The surface this binder covered ran along a target strand, with a hydrophobic helical patch on one side and a cluster of loops and short helices at the far end. It belonged to an alpha/beta hydrolase fold-3 domain-containing protein from Verrucomicrobiota. Nothing here was measured: every structure and every effect on binding was predicted.

The target sequence: MSAYDAESDDKTISAKPNALVLFNPAMNIATLFRQRKTGDGPMTLELAEAITPNNFVSKDTPPAILFFGTADKLKAGGDEYVKKATELGLRTEMWSAADMPHGFFNKEPWIQVTAKKMDEFLASLGYLGGEPTIKLPENAPSLKHEN

The starting minibinder, 69 residues long: MKRIEITEYPYDPDDPDELLASVAVIEWDEETVTIRAGDKEITHPLQPEDDGKLSRELLYEALAAALSS

Modelled complex:
Amino acid sequence: MSAYDAESDDKTISAKPNALVLFNPAMNIATLFRQRKTGDGPMTLELAEAITPNNFVSKDTPPAILFFGTADKLKAGGDEYVKKATELGLRTEMWSAADMPHGFFNKEPWIQVTAKKMDEFLASLGYLGGEPTIKLPENAPSLKHEN
Amino acid sequence: MKRIEITEYPYDPDDPDELLASVAVIEWDEETVTIRAGDKEITHPLQPEDDGKLSRELLYEALAAALSS
């Protein structure tokens, strides 16, 4: 019995989610860290690598939906994630809001627009019954399906 | 047991070293649904008519907890 394998088996099997709903996630933290070159914050390169989700995408990665504004610096990490996930055949959706910044979904009408898309995604996986109960404002903008 | 995670990253361009995620976790089975966010954990029974599916009321509550604005 190798001591090297016991920890990963326990953690990945028992804790893996069935679906991820990701609002402007930081998927490429280590890349952003290298580009900043700031030096003395609490983040080290080793920690940055350890918490960078794009380092851990595998064929066991669960279905995911990602939301970004196109003006968000973090979107590039999501683009990378979707490319990796597509190459692995994973169920992944990325939806973007034209010209919107980081955090755009915290304000109307984007609160309702993203929540409804999340609902539709989870329903497509079989976790919800019936129809979304979110009501969109009249003339609400649309998200763009990036993949 | 089913588990959904809803995550938001409150990125601060003026302090990029604060990359803390806000996470809500929803877990449910045929009998109960549990929402965890921060230090709070709330458990509700599933109604028989839900047929093992997550209620939208609880889903939207978990979303609000994850997106605390």

The binder's first strand paired with the target strand through backbone hydrogen bonds, and the loop after it reached toward target Arg36 and His102. Its helix laid leucines against target Phe23, Met118 and Leu122, while binder Arg56 made a salt bridge with target Asp119. A script chose the swaps, making each set in the binder that was then the running best.

The first step changed Lys2 to Asn, Pro16 to Gln and Ser69 to Tyr, and the prediction hardly moved. Asn2, on the first strand, drew back from target Asn18 and Tyr127, as Gln16 in the loop did from target Arg36. At the binder's tail, Tyr69 found target Ile111. Losses and gains may have cancelled, and the starting design stayed.

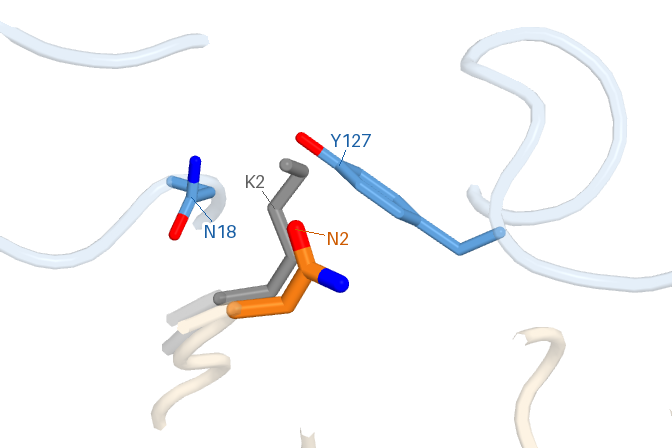
Lys2 to Asn beside target Asn18 and Tyr127, with the old side chain gray, the new one orange and target residues blue. In every panel, a dashed line is a polar contact in that particular model; the discussion ignores those that don't recur across predictions.

In the helix, Leu63 to Phe and Leu67 to Phe came out about level with the start and were not kept. Both rings retained the leucines' partners, including target Phe23, and Phe63 also reached target Ile111. This patch seemed to accept larger hydrophobic groups without rewarding them.

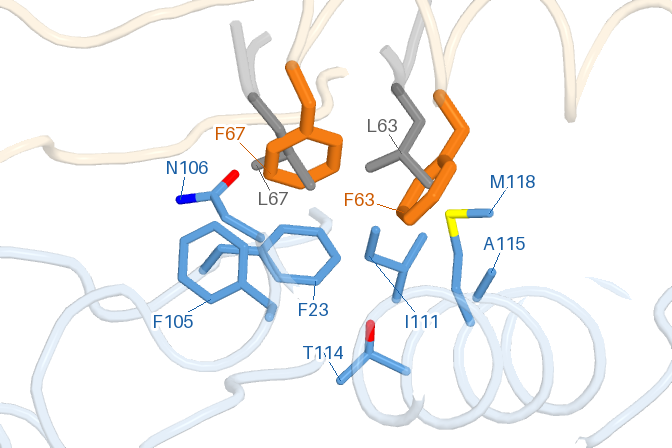
Leu63 to Phe and Leu67 to Phe, with target Phe23, Phe105, Ile111 and Met118.

Leu54 to Gln with Arg56 to Glu was predicted to bind far worse, and was dropped. Leu54, just before the helix, had rested on target Leu128, while Arg56 had paired with target Asp119 and hydrogen-bonded to the target backbone from Gly129 to Glu131. Glutamate would lose those bonds and face a like charge. That explanation remained an inference, because the calculation could not place this binder reliably.

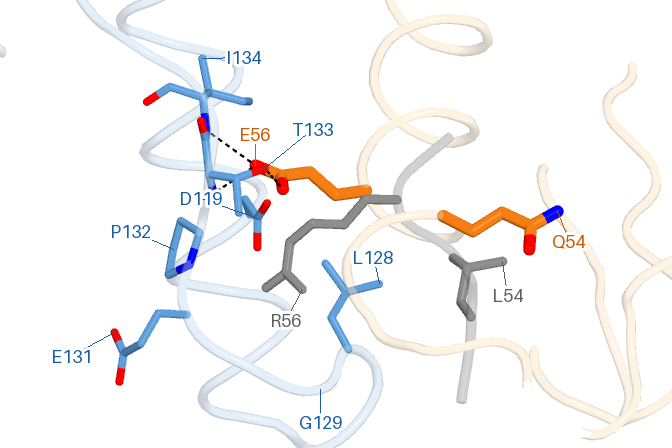
Arg56 to Glu and Leu54 to Gln, with target Asp119, Leu128 and Glu131.

The next step combined Leu54 to Ser, Leu59 to Met and Leu63 to Ile, and the calculation strongly disfavored it. Together these leucines had covered target Phe23, Ala115, Met118, Leu122 and Leu128. No dependable complex emerged, so the new contacts were unknown. A small polar residue and two reshaped helix side chains may have spoiled the fit, and the leucines stayed.

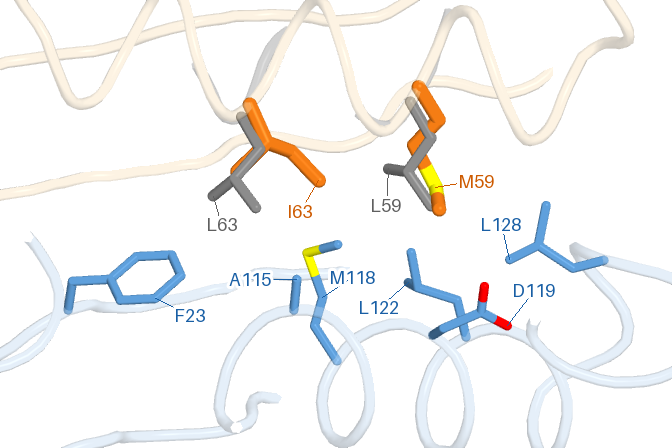
Leu59 to Met and Leu63 to Ile, with target Phe23, Met118, Leu122 and Leu128.

Ile4 to Leu, Arg56 to Ile and Leu67 to Ala were together expected to reduce affinity, and were set aside. On the strand, Leu4 still met target Leu122. In the helix, however, Ile56 gave up arginine's salt bridge and hydrogen bonds, and Ala67 fell short of target Phe23 and Phe105. Either helix loss could have been responsible.

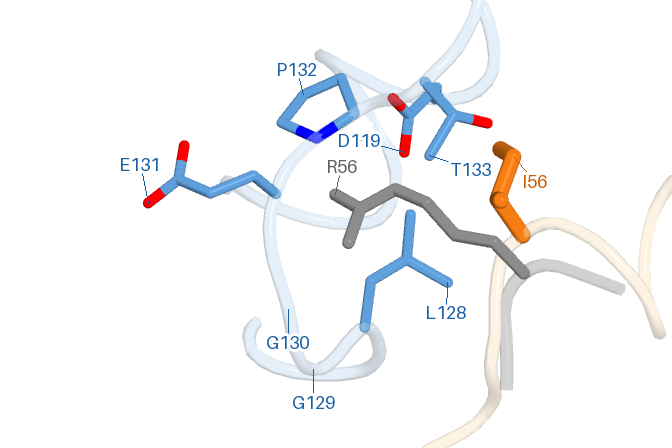
Arg56 to Ile, with target Asp119 and the loop from Leu128 to Thr133.

Swapping Lys2 to His and Thr7 to Ile made little predicted difference, leaving the start in place. His2 kept target Tyr127 but let go of Asn18. Ile7, branched like threonine and similarly suited to a strand, preserved the backbone pairing and added contact with target Leu22.

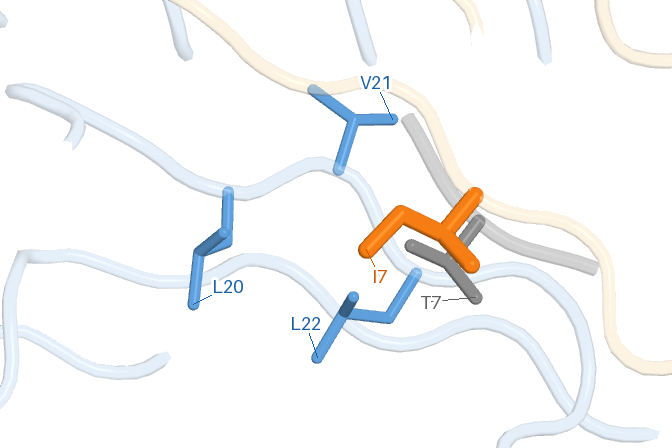
Thr7 to Ile, alongside target Leu20, Val21 and Leu22.

Two charge reversals on the strand, Glu5 to Arg and Glu8 to Arg, also finished roughly even in the calculation and were not adopted. Arg5 held the same backbone bonds to target Ala19 and Val21, and Arg8 stayed against target Phe105 while losing Phe23. Strand pairing uses main-chain atoms, which probably explained the tolerance.

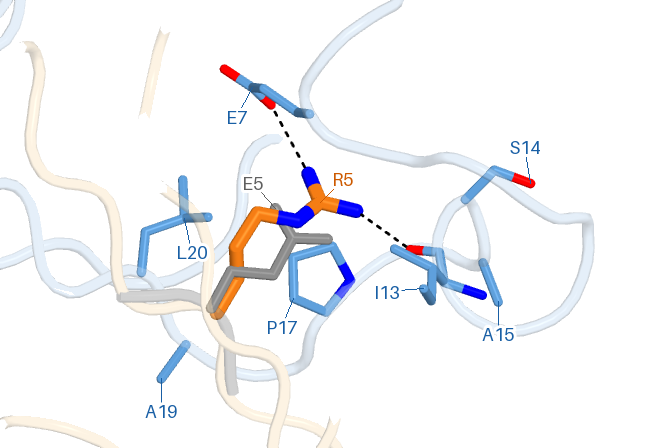
Glu5 to Arg, near target Pro17, Ala19 and Leu20.

Glu8 to Arg returned with Tyr9 to Trp, and predicted binding was much the same, so neither stayed. At the strand's end, Trp9 added a backbone bond to target Phe23 and reached target Ile29. Binder Leu19 lost that same Ile29 and Arg8 again left target Phe23, suggesting that packing had mostly been redistributed.

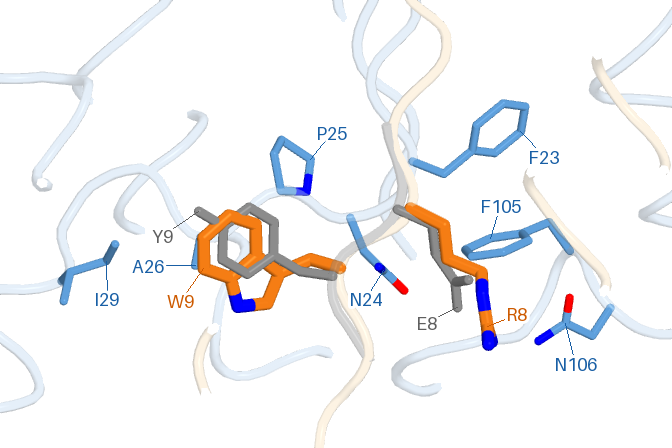
Tyr9 to Trp and Glu8 to Arg, with target Phe23, Pro25, Ile29 and Phe105.

The calculation was largely indifferent to Tyr9 to Asn with Tyr11 to Trp, and the start remained the running best. Asn9 lost the ring's contact with target Pro25 and Ala26 but kept its backbone bonds to target Asn24 and His102. In the loop, Trp11 lay against target Leu32 and Leu74. An aromatic ring at binder position 9 appeared dispensable, at least in this company.

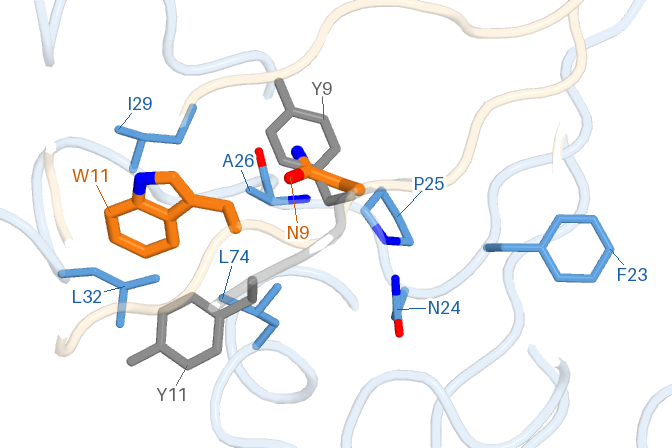
Tyr9 to Asn and Tyr11 to Trp, with target Pro25, Ala26, Leu32 and Leu74.

Asp17 to Trp, Tyr60 to Ser and Leu67 to Ile produced a near tie in the prediction and were left behind. In the loop, Trp17 exchanged a salt bridge to target Arg36 for packing against it and target Leu32 and Phe33. In the helix, Ser60 lost target Met118, Asp119 and Ile134, and Ile67 kept only target Phe105. The loop's gain may have offset the helix's loss.

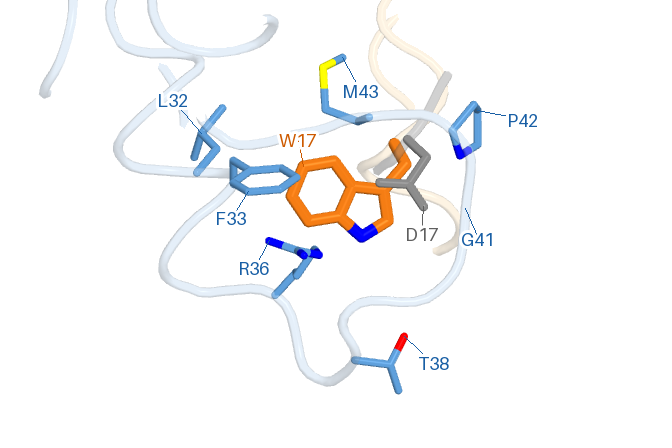
Asp17 to Trp, with target Leu32, Phe33 and Arg36.

Then came Thr7 to Ile, Tyr9 to Glu and Asp14 to Leu, which came out ahead in the prediction and became the running best. Ile7 again met target Leu22, and Glu9 added a backbone bond to target Phe23. Where Asp14 had made no lasting contact, Leu14 reached from the loop to target Leu32, Phe33, Arg36 and Met43, although binder Asp17 lost its salt bridge. Covering that largely hydrophobic patch plausibly helped, especially as Ile7 had earlier been part of a tie, but no swap was tested alone.

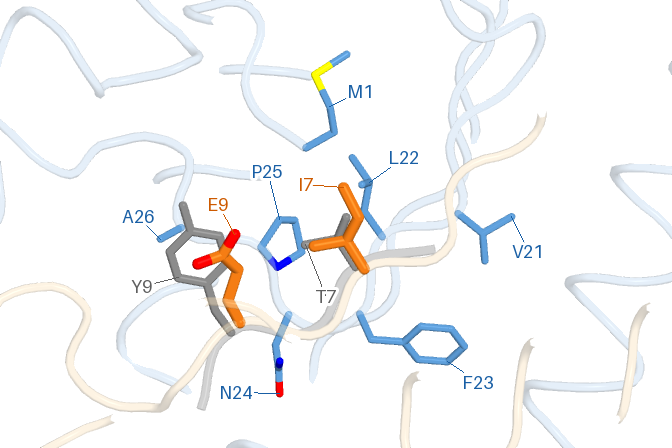
Tyr9 to Glu and Thr7 to Ile, along the target from Val21 to Ala26.

On that new background, Glu8 to Val and Ser55 to Pro were expected to enhance affinity, and both were carried forward. Val8 stayed against target Phe23 and Phe105 while giving up a hydrogen bond to target Asn106. Pro55 only grazed target Gly129, but its neighbour Leu54 gained a backbone bond there. Valine may have suited the aromatic surroundings better than a charged group, and proline may have stiffened the approach to the helix.

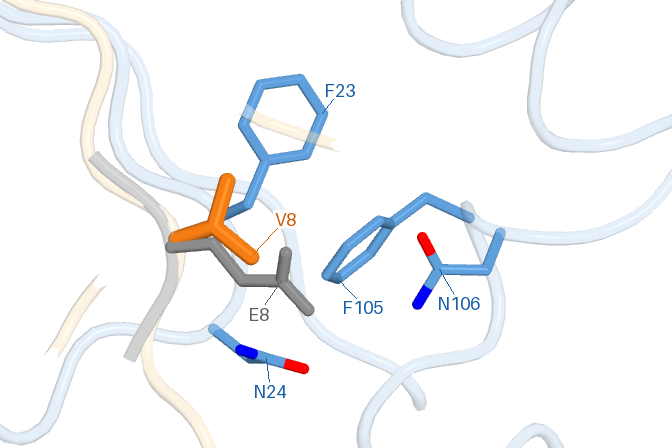
Glu8 to Val, with target Phe23, Phe105 and Asn106.

With Ile4 to Asp, Glu9 to Lys and Leu14 to Ala, the design fell far behind in the prediction and was discarded. The binder shifted, and Lys9 took up the backbone bonds to target Val21 and Phe23 that Ile7 had made, as if the strand had slipped. Asp4 left target Leu122, and Ala14 left the patch around target Phe33. Losing hydrophobic anchors or reversing a charge could each have contributed.

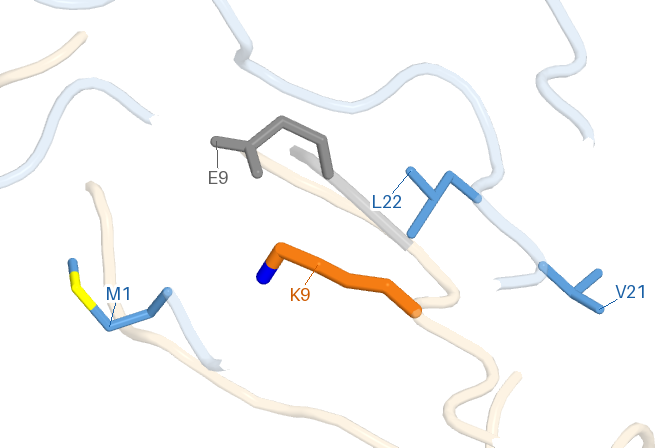
Glu9 to Lys near target Val21 and Leu22, with the old binder laid onto the new pose.

Arg3 to Gln and Pro13 to Ile left expected affinity about where it was, and the running best stood. Gln3 made the same backbone bonds to target Asn18, so the strand apparently did not need arginine there. In the loop, Ile13 kept target Ala26 and Leu74 and traded Ile29 for Leu32, one hydrophobic partner for another.

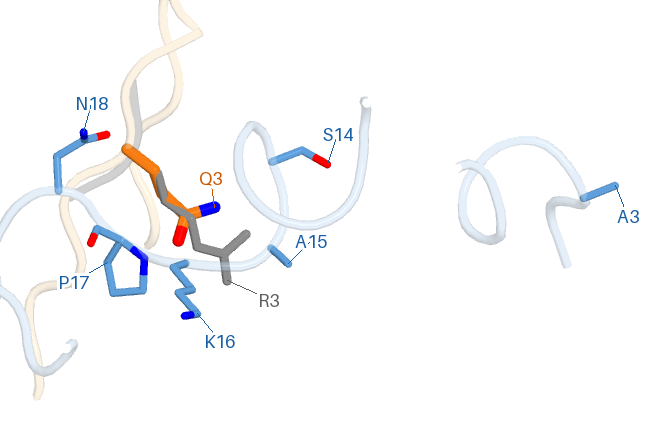
Arg3 to Gln, with target Ala15, Pro17 and Asn18.

Lys2 to Tyr with Pro13 to Met was neither clearly favored nor disfavored by the calculation, and went no further. Tyr2 touched target Asn18 and Tyr127 as lysine had, making a third replacement tolerated at this position. Met13 held target Ala26 and Leu74 but not Ile29, while nearby loop contacts were both gained and lost.

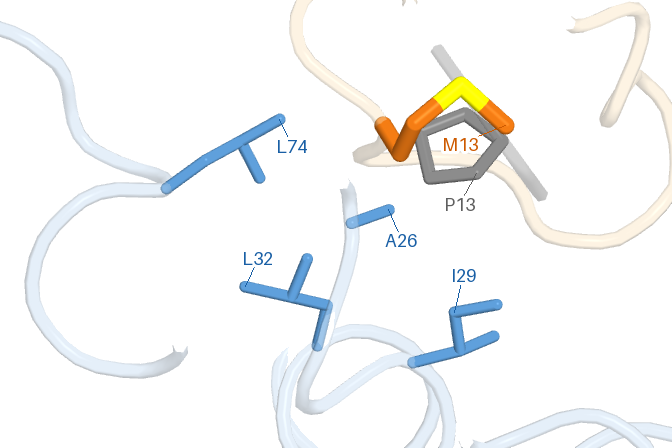
Pro13 to Met, with target Ala26, Ile29, Leu32 and Leu74.

Shortening two strand residues, Ile6 to Ala and Ile7 to Val, gave a design predicted to bind worse, so both isoleucines stayed. Val7 retained the backbone pairing and the contact with target Leu22. Ala6, by contrast, lost target Phe23 and only brushed Val21. A gap at binder position 6 was therefore the likelier cause, though the swaps were not separated.

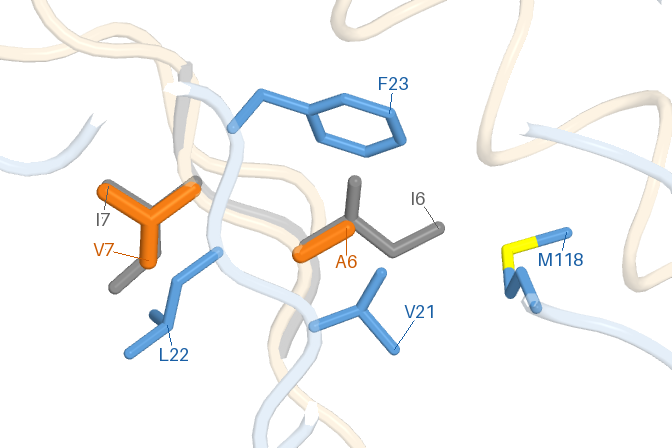
Ile7 to Val and Ile6 to Ala, with target Val21, Leu22, Phe23 and Met118.

In the loop, Tyr11 to Glu and Pro13 to Ala were favored by the calculation and entered the running best. Tyr11 had by then been only skimming target His102, whereas Glu11 made a backbone hydrogen bond to it, and binder Glu9 and Asp12 settled against it too. Ala13 gave up most of proline's packing on target Ala26, Ile29 and Leu74. The loop may have found a more comfortable path, but these mixed contacts did not fully explain the gain.

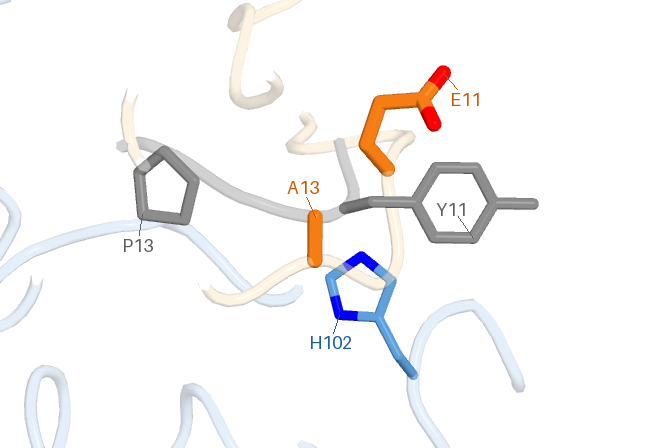
Pro13 to Ala and Tyr11 to Glu near target His102, with the old binder laid onto the new pose.

Glu11 to Asp, Pro16 to Glu and Ala21 to Pro, all in the loop, came out behind in the prediction and were rejected. Asp11 lost the bond to target His102. Pro16 had been nestled among target Ile29, Leu32, Phe33 and Met43; Glu16 instead formed a salt bridge with target Arg36, while binder Asp15 lost its own. Pro21 gave up only a faint touch on target Tyr4. The lost bond or packing may have mattered, although glutamine at position 16 had been tolerated in the starting loop, where proline lacked those hydrophobic partners.

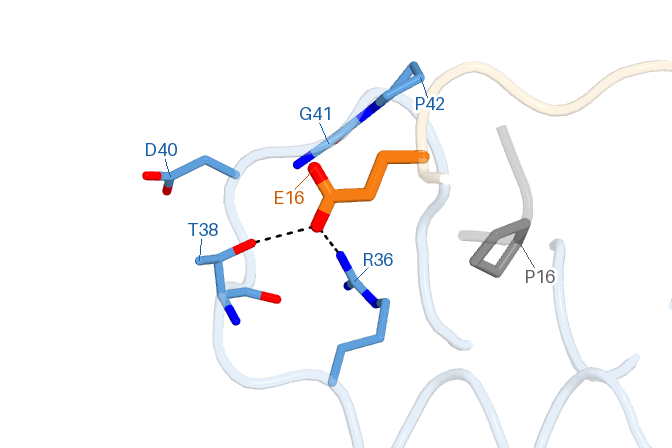
Pro16 to Glu near target Arg36 and Gly41, with the old binder laid onto the new pose.

The overall best thus carried Thr7 to Ile, Glu8 to Val, Tyr9 to Glu, Tyr11 to Glu, Pro13 to Ala, Asp14 to Leu and Ser55 to Pro. It was predicted to bind far better than the start, with a confidently modelled interface.

Its sequence: MKRIEIIVEPEDALDPDELLASVAVIEWDEETVTIRAGDKEITHPLQPEDDGKLPRELLYEALAAALSS

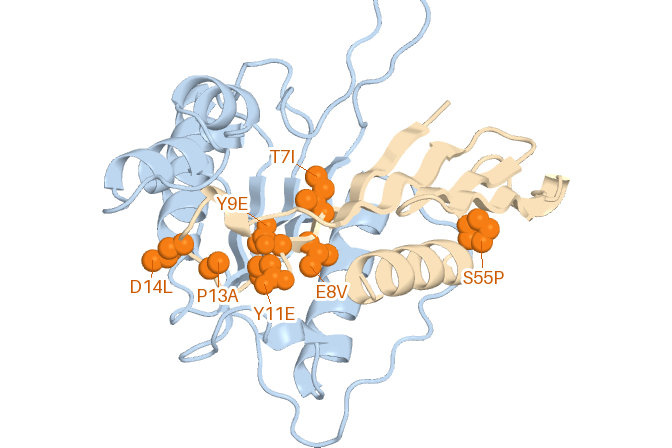
The whole final complex, with the target pale blue, the binder pale orange and side chains that differ from the start as orange spheres.

What the predictions favored was, first, a binder strand paired with the target backbone from Asn18 to Phe23. It carried branched hydrophobic side chains at binder positions 4, 6, 7 and 8, while positions 2, 3 and 5 accepted other residues. Second came hydrophobic cover for the target's helical patch and nearby Leu128 from binder Leu54, Leu59, Leu63 and Leu67, with phenylalanine tolerated at the last two and Arg56 facing target Asp119. Third was a loop that met target His102 through binder Glu9, Glu11 and Asp12, set Pro16 on the patch around target Phe33, and offered Asp15 and Asp17 to target Arg36. That loop was best judged as a whole, since binder Leu14 had moved from the patch to target Lys73 along the way.

The things to avoid all came from combined swaps, so each remained a suspect only. The calculation disfavored designs that replaced Arg56, made position 54 polar, put charge at position 4 or lysine at position 9, trimmed Ile6, Leu14 or Leu67 to alanine, or exchanged a well-packed Pro16 for an acid.